# Mutating a nanobody against a DUF7455 domain-containing protein

The starting design was a nanobody of 124 residues, modelled with all three of its binding loops (CDRs) against a DUF7455 domain-containing protein.

Target sequence: MTTAVATRELTAMDRCDRCGAQAYVRVVLESSGGELLFCGHHARQHEPQLRSKAAEWQDETGRLRETPAMAAE

Starting design: QVQLVESGGGSVQAGGSLRLSCAASGSDLENIFLAWFRQAPGKGREGVAVITYKAVYADAVKGRFTISQDNAKNTLYLQMNSLKPEDTAMYYCAAVSLPYFVRGSLKASDYDYWGQGTQVTVSS

Predicted starting complex, target first:
Amino acid sequence: MTTAVATRELTAMDRCDRCGAQAYVRVVLESSGGELLFCGHHARQHEPQLRSKAAEWQDETGRLRETPAMAAE
Amino acid sequence: QVQLVESGGGSVQAGGSLRLSCAASGSDLENIFLAWFRQAPGKGREGVAVITYKAVYADAVKGRFTISQDNAKNTLYLQMNSLKPEDTAMYYCAAVSLPYFVRGSLKASDYDYWGQGTQVTVSS
Repeated sequence: MTTAVATRELTAMDRCDRCGAQAYVRVVLESSGGELLFCGHHARQHEPQLRSKAAEWQDETGRLRETPAMAAE
Repeated sequence: QVQLVESGGGSVQAGGSLRLSCAASGSDLENIFLAWFRQAPGKGREGVAVITYKAVYADAVKGRFTISQDNAKNTLYLQMNSLKPEDTAMYYCAAVSLPYFVRGSLKASDYDYWGQGTQVTVSS
């Protein structure tokens, strides 16, 4: 049984490793223990390559539906 | 599959400047990250700079070299100012695929694809 191991909430200081937008997904790689951070778009784009290689997959993209970034405009 | 082609190398006097370019081509370019390395005669490949959305530099080049990237052209640049004789080396563009990316890494073993290199020679 694999559970998400989230010890902290991702914040605006967490930036997508691909584009620098706010990250909502944190991936810890099984082989290296290395951490990757992604925005929702890049997390979906790269999930096929990464999901089976992840020791941890912390997905906070549900926050996008609950509190859209534009709601505070 | 990624091909990397460096250009812009040459000979220059100490204190001079050069600008290197690396053109990336091939498939899956959205899944790679690019970096600059160098190798002086008789030494191993040493990381110089890597960029994603921000740059990380080796201490020896901070303040003198500037890495930049044009994503629309899939081109990586290295502006080298205030060049010193110890900067003499073959300069390589290197790439790694996303599943193997290590944020900010300047270790050659973390990169899978390599160009042929462009020679930079700095005379005293």

Numbering runs sequentially along each chain, with no antibody scheme applied. Every structure and every effect on binding described here was computed, not measured.

In the binder's CDR1, N31 met the target's helical residues H46 and Q49, I32 made a backbone hydrogen bond to target R18, and F33 rested against target D17 and R18. Y53 of CDR2 lay on the same target loop, at R15 and G20. From CDR3, L98, P99 and F101 covered a largely hydrophobic target surface formed by L36, F38, H46, L50 and K53. Binder R103 formed a salt bridge with target D17 and hydrogen-bonded to the backbone of target E35.

## 1. N31Q

N31Q raised predicted affinity over the starting design. Glutamine carries the same amide as asparagine, one carbon farther out. It kept the contact with target Q49 but gave up the hydrogen bond to H46, while binder R103 gained a contact with target L37. These shifts did not clearly explain the gain. The mutation was carried forward.

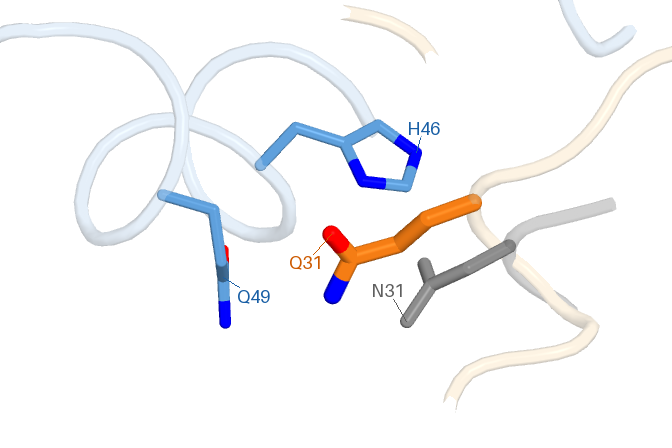
N31Q beside target H46 and Q49, with the old side chain in gray, the new one in orange and target residues in blue. Here and below, any dashes link polar atoms that lie close in one sampled model; a bond that most other predictions lack is treated as absent in the text.

## 2. L98H

With L98H in CDR3, the design scored far below the best design so far. Leucine had nestled among target L36, F38, H46 and L50, and the variant could not be placed reliably. In this sequence, a flat, more polar ring apparently could not stand in for it, and leucine was retained.

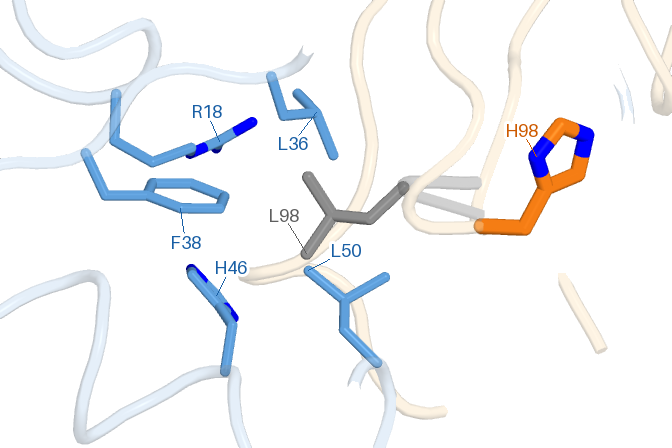
L98H laid onto the earlier design's pose, among target R18, L36, F38, H46 and L50.

## 3. F101Y

The modelled interaction got weaker with F101Y. In CDR3, phenylalanine had touched target D17 and L36, whereas tyrosine kept only L36. The two differ by a hydroxyl group, which may have been awkward to accommodate beside a hydrophobic strand residue. The mutation was dropped.

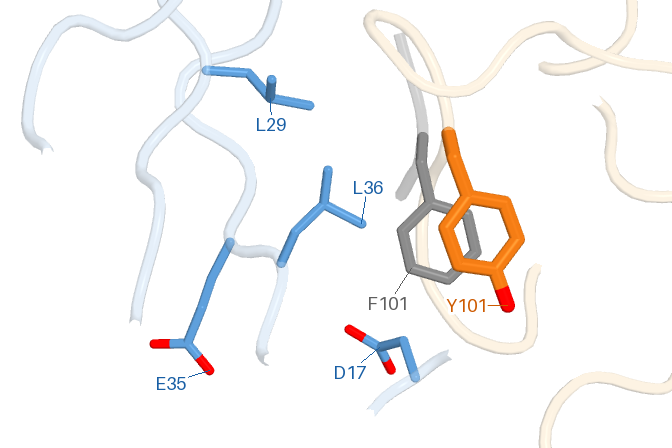
F101Y with target D17, L29, E35 and L36.

## 4. F101K

F101K made predicted affinity much lower and was discarded. A flexible, charged chain replaced the ring that had lain against target D17 and L36, and no dependable binding arrangement emerged. Although the target's acidic D17 and E35 were close by, covering L36 probably mattered more than offering them a positive charge.

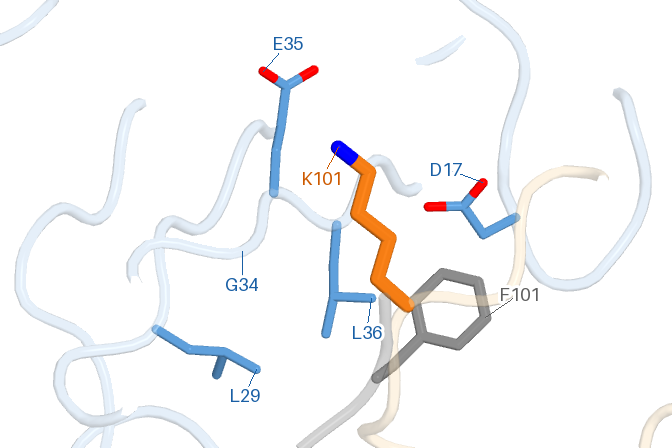
F101K near target D17, E35 and L36.

## 5. L98S

The L98S design scored far below design 1, still the best design so far. Its position on the target was uncertain. Serine is small and probably could not fill the space that leucine had occupied between target L36, F38, H46 and L50.

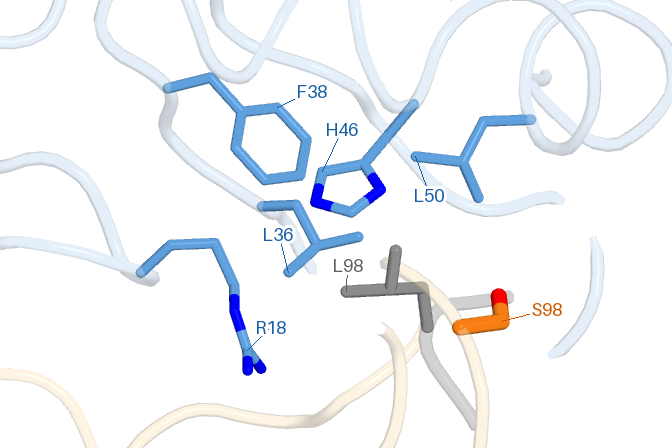
L98S superimposed on the earlier design's pose, with target L36, F38, H46 and L50.

## 6. F101R

F101R greatly weakened the modelled interaction and was set aside. The prediction offered no trustworthy replacement for phenylalanine's contacts with target D17 and L36. Arginine has a flat end that can stack, but like lysine it is charged, which again suggested that this position preferred a nonpolar group.

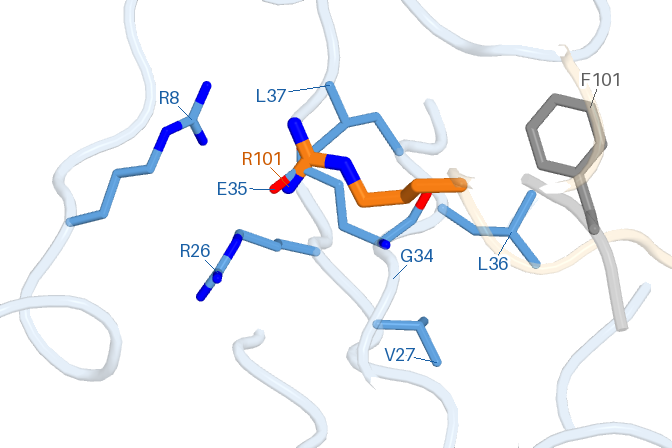
F101R laid onto the earlier design's pose, near target E35, L36 and L37.

## 7. F33L

Predicted affinity fell sharply with F33L in CDR1. Phenylalanine had leaned on target D17 and R18, and with leucine the complex was poorly defined. Hydrophobicity alone seemed insufficient, perhaps because a broad aromatic face suits an arginine neighbour better than a branched chain does. F33 stayed.

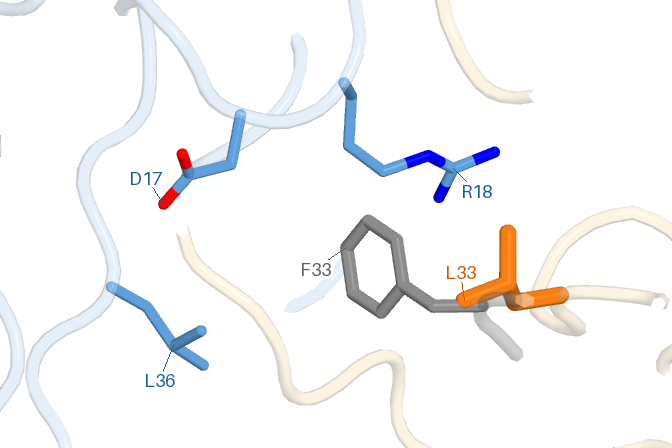
F33L beside target D17, R18 and L36.

## 8. I32T/F33T/L98P

The combination I32T/F33T/L98P scored far below the best design so far and was rejected. It altered the residue that made a backbone hydrogen bond to target R18, removed the ring beside D17 and R18, and put a backbone-restricting proline where leucine had met the target's hydrophobic patch. No reliable complex was predicted, and the loss could not be assigned to any one mutation.

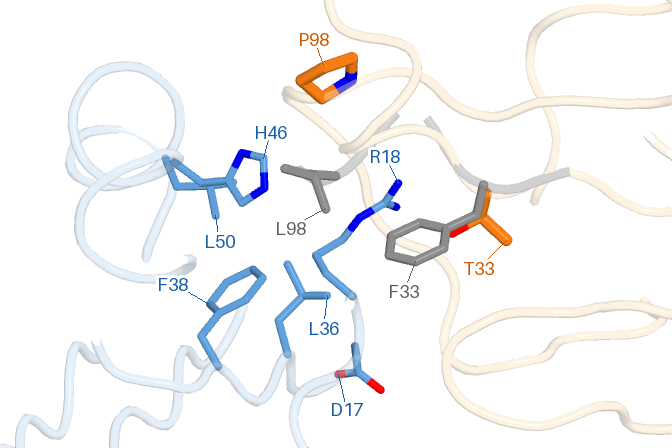
L98P and F33T on the earlier design's pose, with target D17, R18, L36, F38 and H46.

## 9. V102L

V102L in CDR3 made the modelled interaction much weaker and was not kept. Valine had only grazed target S32, yet the leucine variant had no well-defined placement. The contacts did not explain this. One possibility is that valine, which branches next to the backbone, helped shape the loop between binder F101 and R103.

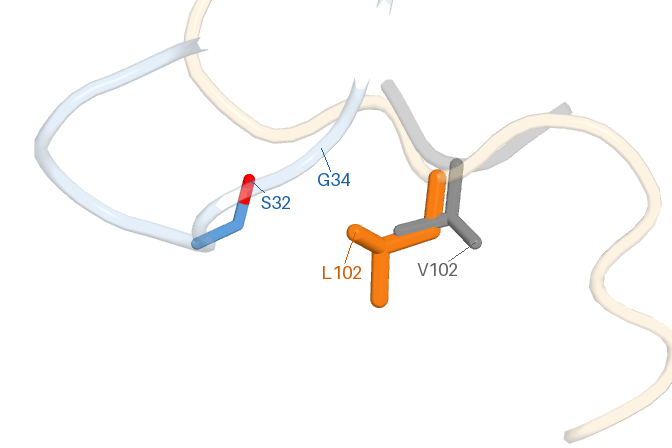
V102L near target S32 and G34.

## 10. F33Y/T52N/Y53Q

Predicted affinity was far lower for F33Y/T52N/Y53Q, so design 1 remained in place. Binder Y53 had spread across target R15, C16, D17, C19 and G20, with F33 on D17 and R18 and T52 just brushing D17. The variant could not be positioned with confidence. Losing the ring at binder position 53 was a plausible cause, though the mutations were not tested separately.

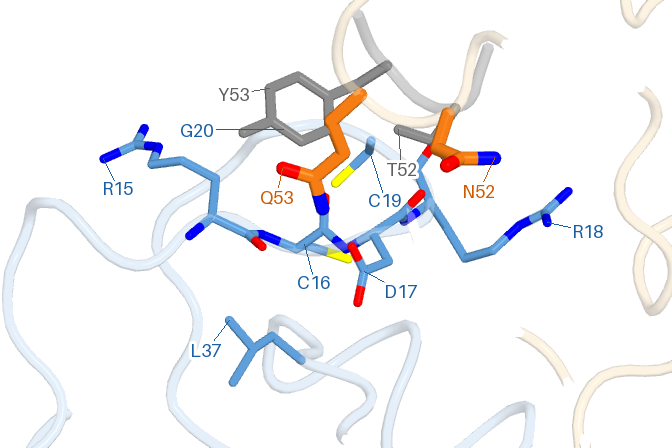
Y53Q and T52N on the earlier design's pose, beside target R15 to G20.

## 11. F101L

F101L scored below the best design so far and was dropped. Leucine held on to target L36 but no longer reached D17. Binder R103 also lost its salt bridge to target E35 and its contact with L37, although binder Q31 gained a contact with target H46. A smaller hydrophobic side chain seemed to do only part of the ring's job.

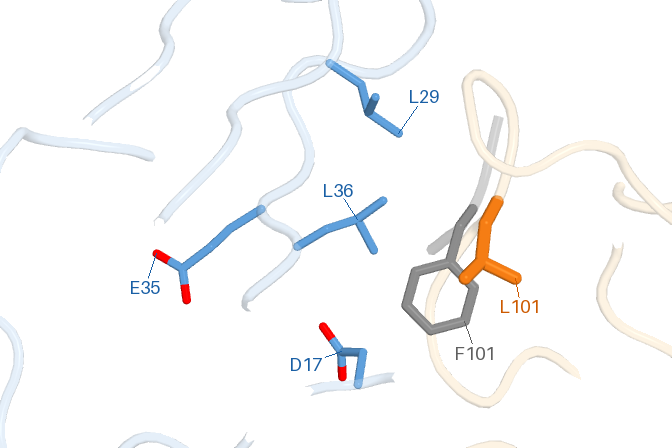
F101L with target D17, L29, E35 and L36.

## 12. Y53F/K54R/P99A

The modelled interaction got stronger with Y53F/K54R/P99A. In CDR2, phenylalanine covered the same target residues as tyrosine (R15, C16, D17, C19 and G20), so those contacts did not require the hydroxyl. Neither lysine nor arginine at binder position 54 consistently touched the target.

In CDR3, alanine kept proline's backbone hydrogen bond to target S31 and its contact with K53, but lost L50. Binder R103 also lost touch with target L37. The contacts did not account for the gain, although removing proline may have let the loop settle differently. All three mutations joined N31Q in the best design so far.

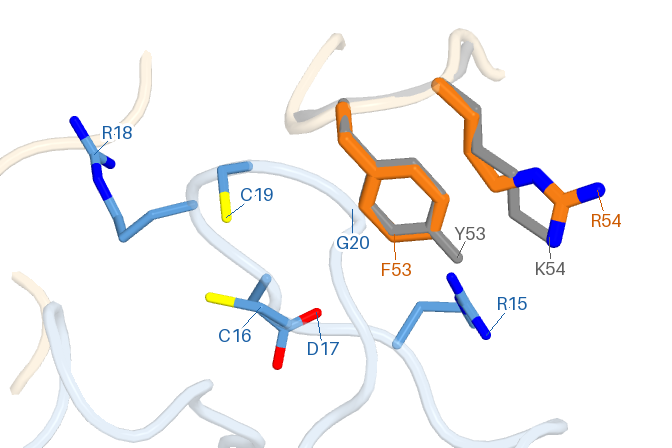
Y53F and K54R with target residues R15 to G20.

## 13. L29P/F53R/F101L

L29P/F53R/F101L scored far below design 12 and was discarded. Its binding geometry was unresolved. Binder L29 had made no lasting target contact, but proline could have distorted CDR1. Arginine replaced the ring on the target loop with a positive charge near target R15, and F101L had already lowered predicted affinity alone. Any of the three might have contributed.

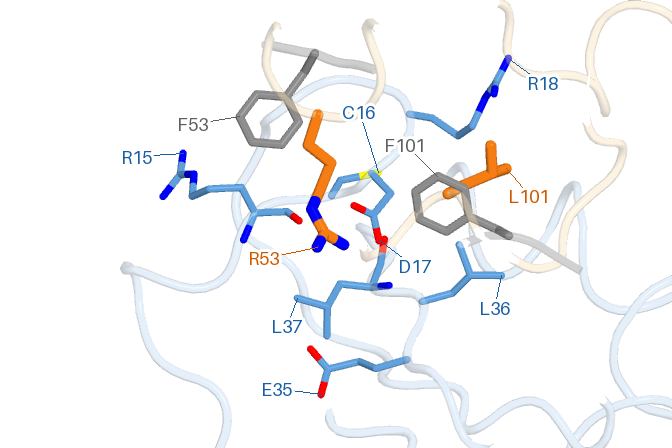
F53R and F101L on the earlier design's pose, near target R15, D17, R18 and L36.

## 14. Q31N/F53Y/Y111R

Q31N/F53Y/Y111R lowered predicted affinity greatly, and none of its mutations was kept. The restored asparagine hydrogen-bonded to target H46 and Q49, where glutamine had bonded to H46, and the restored tyrosine covered the same target loop. Binder position 111 had no regular contact before or after.

Elsewhere, binder L98 lost target L36 and F38, and binder F101 lost target D17. The added hydrogen bonding apparently did not make up for looser CDR3 packing, though which mutation loosened it remained unclear.

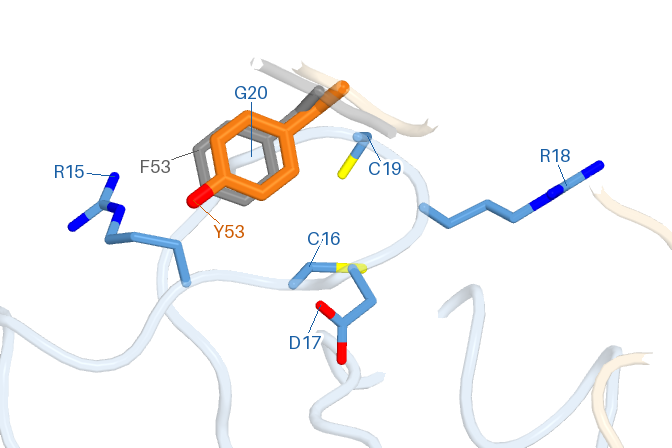
F53Y against target residues R15 to G20.

## 15. L98H

Made this time in design 12, L98H raised predicted affinity. Leucine had touched target L36, F38 and H46. Histidine kept those contacts, reached L50, and both lay against and hydrogen-bonded to target R18. In the binder's CDR1, E30 gained a contact with target H46 as Q31 lost its hydrogen bond there.

An imidazole ring can pack with its face while hydrogen-bonding through its edge, which may suit a hydrophobic patch bordered by arginine. Yet the same mutation had scored far below its parent in design 2. The backgrounds differed only by Y53F/K54R/P99A, so something in that set changed its effect. The adjacent P99A was a plausible but untested candidate. H98 was carried forward.

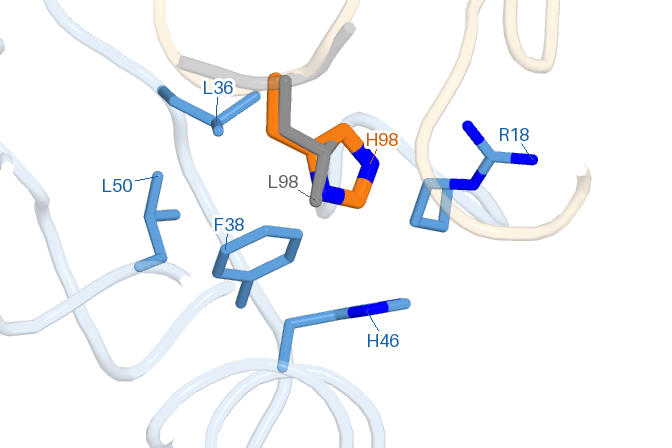
L98H among target R18, L36, F38, H46 and L50.

## 16. F101Y

F101Y made the modelled interaction far weaker than in design 15. Phenylalanine had still been resting on target D17 and L36, and the tyrosine variant yielded no convincing complex. The extra hydroxyl was thus disfavored in both backgrounds, and phenylalanine stayed.

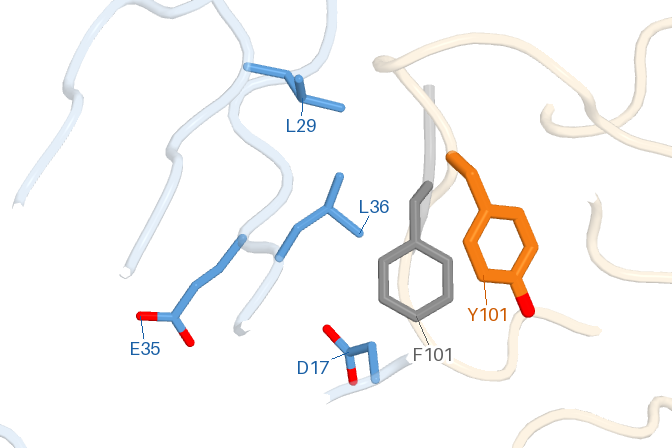
F101Y beside target D17, L29, E35 and L36.

## 17. F101W

With F101W, predicted affinity was much lower, and the mutation was rejected. The prediction left open where the binder sat. Tryptophan is aromatic too, but its double ring may have been too bulky for phenylalanine's place against target D17 and L36.

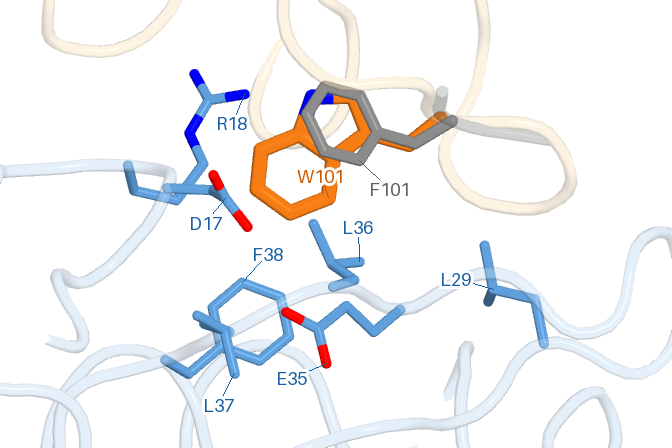
F101W laid onto the earlier design's pose, near target D17, R18, E35 and L36.

## 18. Q31F

The Q31F design scored far below the best design so far. Glutamine had rested against target Q49, and the variant lacked a reliable placement. A rigid, nonpolar ring probably suited this polar part of the helix less well than an amide did, and Q31 was retained.

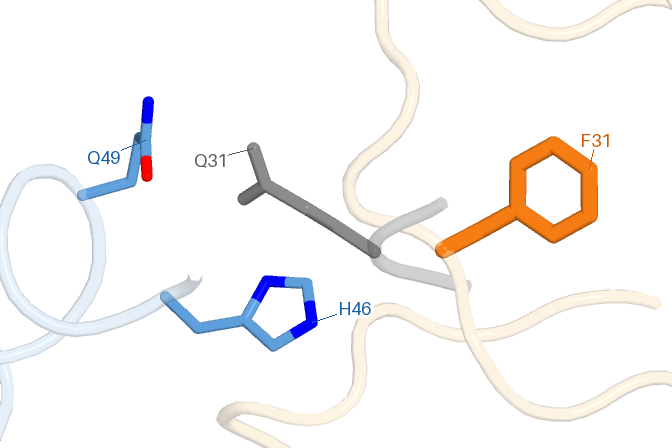
Q31F superimposed on the earlier design's pose, beside target H46 and Q49.

## 19. Q31E/F33M/Y100Q

Q31E/F33M/Y100Q weakened the modelled interaction greatly and was not adopted. It introduced a negative charge beside target Q49, removed the ring lying on target D17, R18 and L36, and replaced the CDR3 tyrosine touching target S31. The resulting complex was too uncertain to interpret. The outcome was consistent with F33L, but did not isolate F33M.

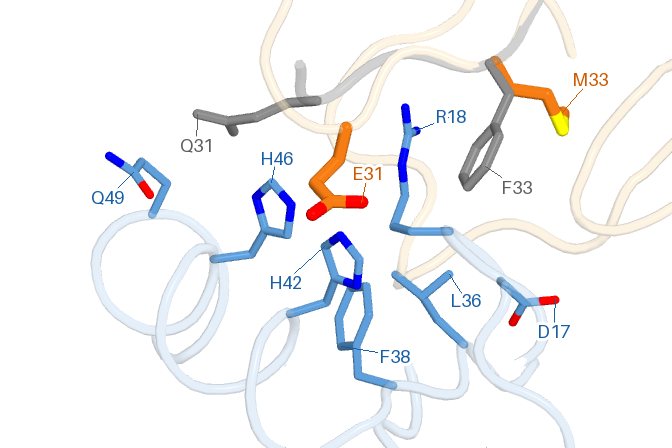
F33M and Q31E on the earlier design's pose, with target D17, R18, L36, H46 and Q49.

## What the target wants from a binder

Design 15 was the best overall. It carried N31Q/Y53F/K54R/L98H/P99A, scored far above the starting design and had a confidently predicted interface.

Final design: QVQLVESGGGSVQAGGSLRLSCAASGSDLEQIFLAWFRQAPGKGREGVAVITFRAVYADAVKGRFTISQDNAKNTLYLQMNSLKPEDTAMYYCAAVSHAYFVRGSLKASDYDYWGQGTQVTVSS

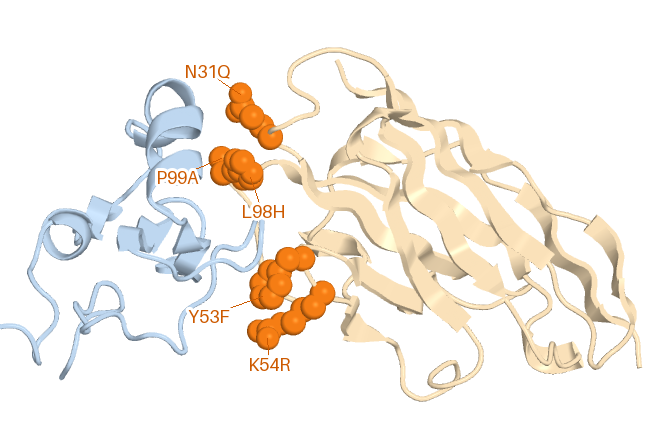
The whole final complex, with the target in pale blue, the binder in pale orange and side chains that differ from the start as orange spheres.

On the target loop from R15 to G20, the predictions favored aromatic faces, supplied by binder F33 and F53. Polar links accompanied them, with binder I32 making a backbone hydrogen bond to target R18 and binder R103 forming salt bridges with target D17 and E35. At the target helix, glutamine was the preferred residue at binder position 31.

Over target L36, the predictions favored phenylalanine at binder position 101, ahead of smaller, larger, hydroxylated and positively charged alternatives. Binder position 98 appeared to need enough bulk to span target L36, F38 and H46. Leucine served, and histidine, with its hydrogen bond to target R18, scored higher only alongside Y53F/K54R/P99A.

The predictions argued against replacing binder F101, removing the ring at 33, shrinking 98 to serine or placing phenylalanine at 31. They also favored keeping binder V102, a reminder that a residue with little target contact may still be costly to change.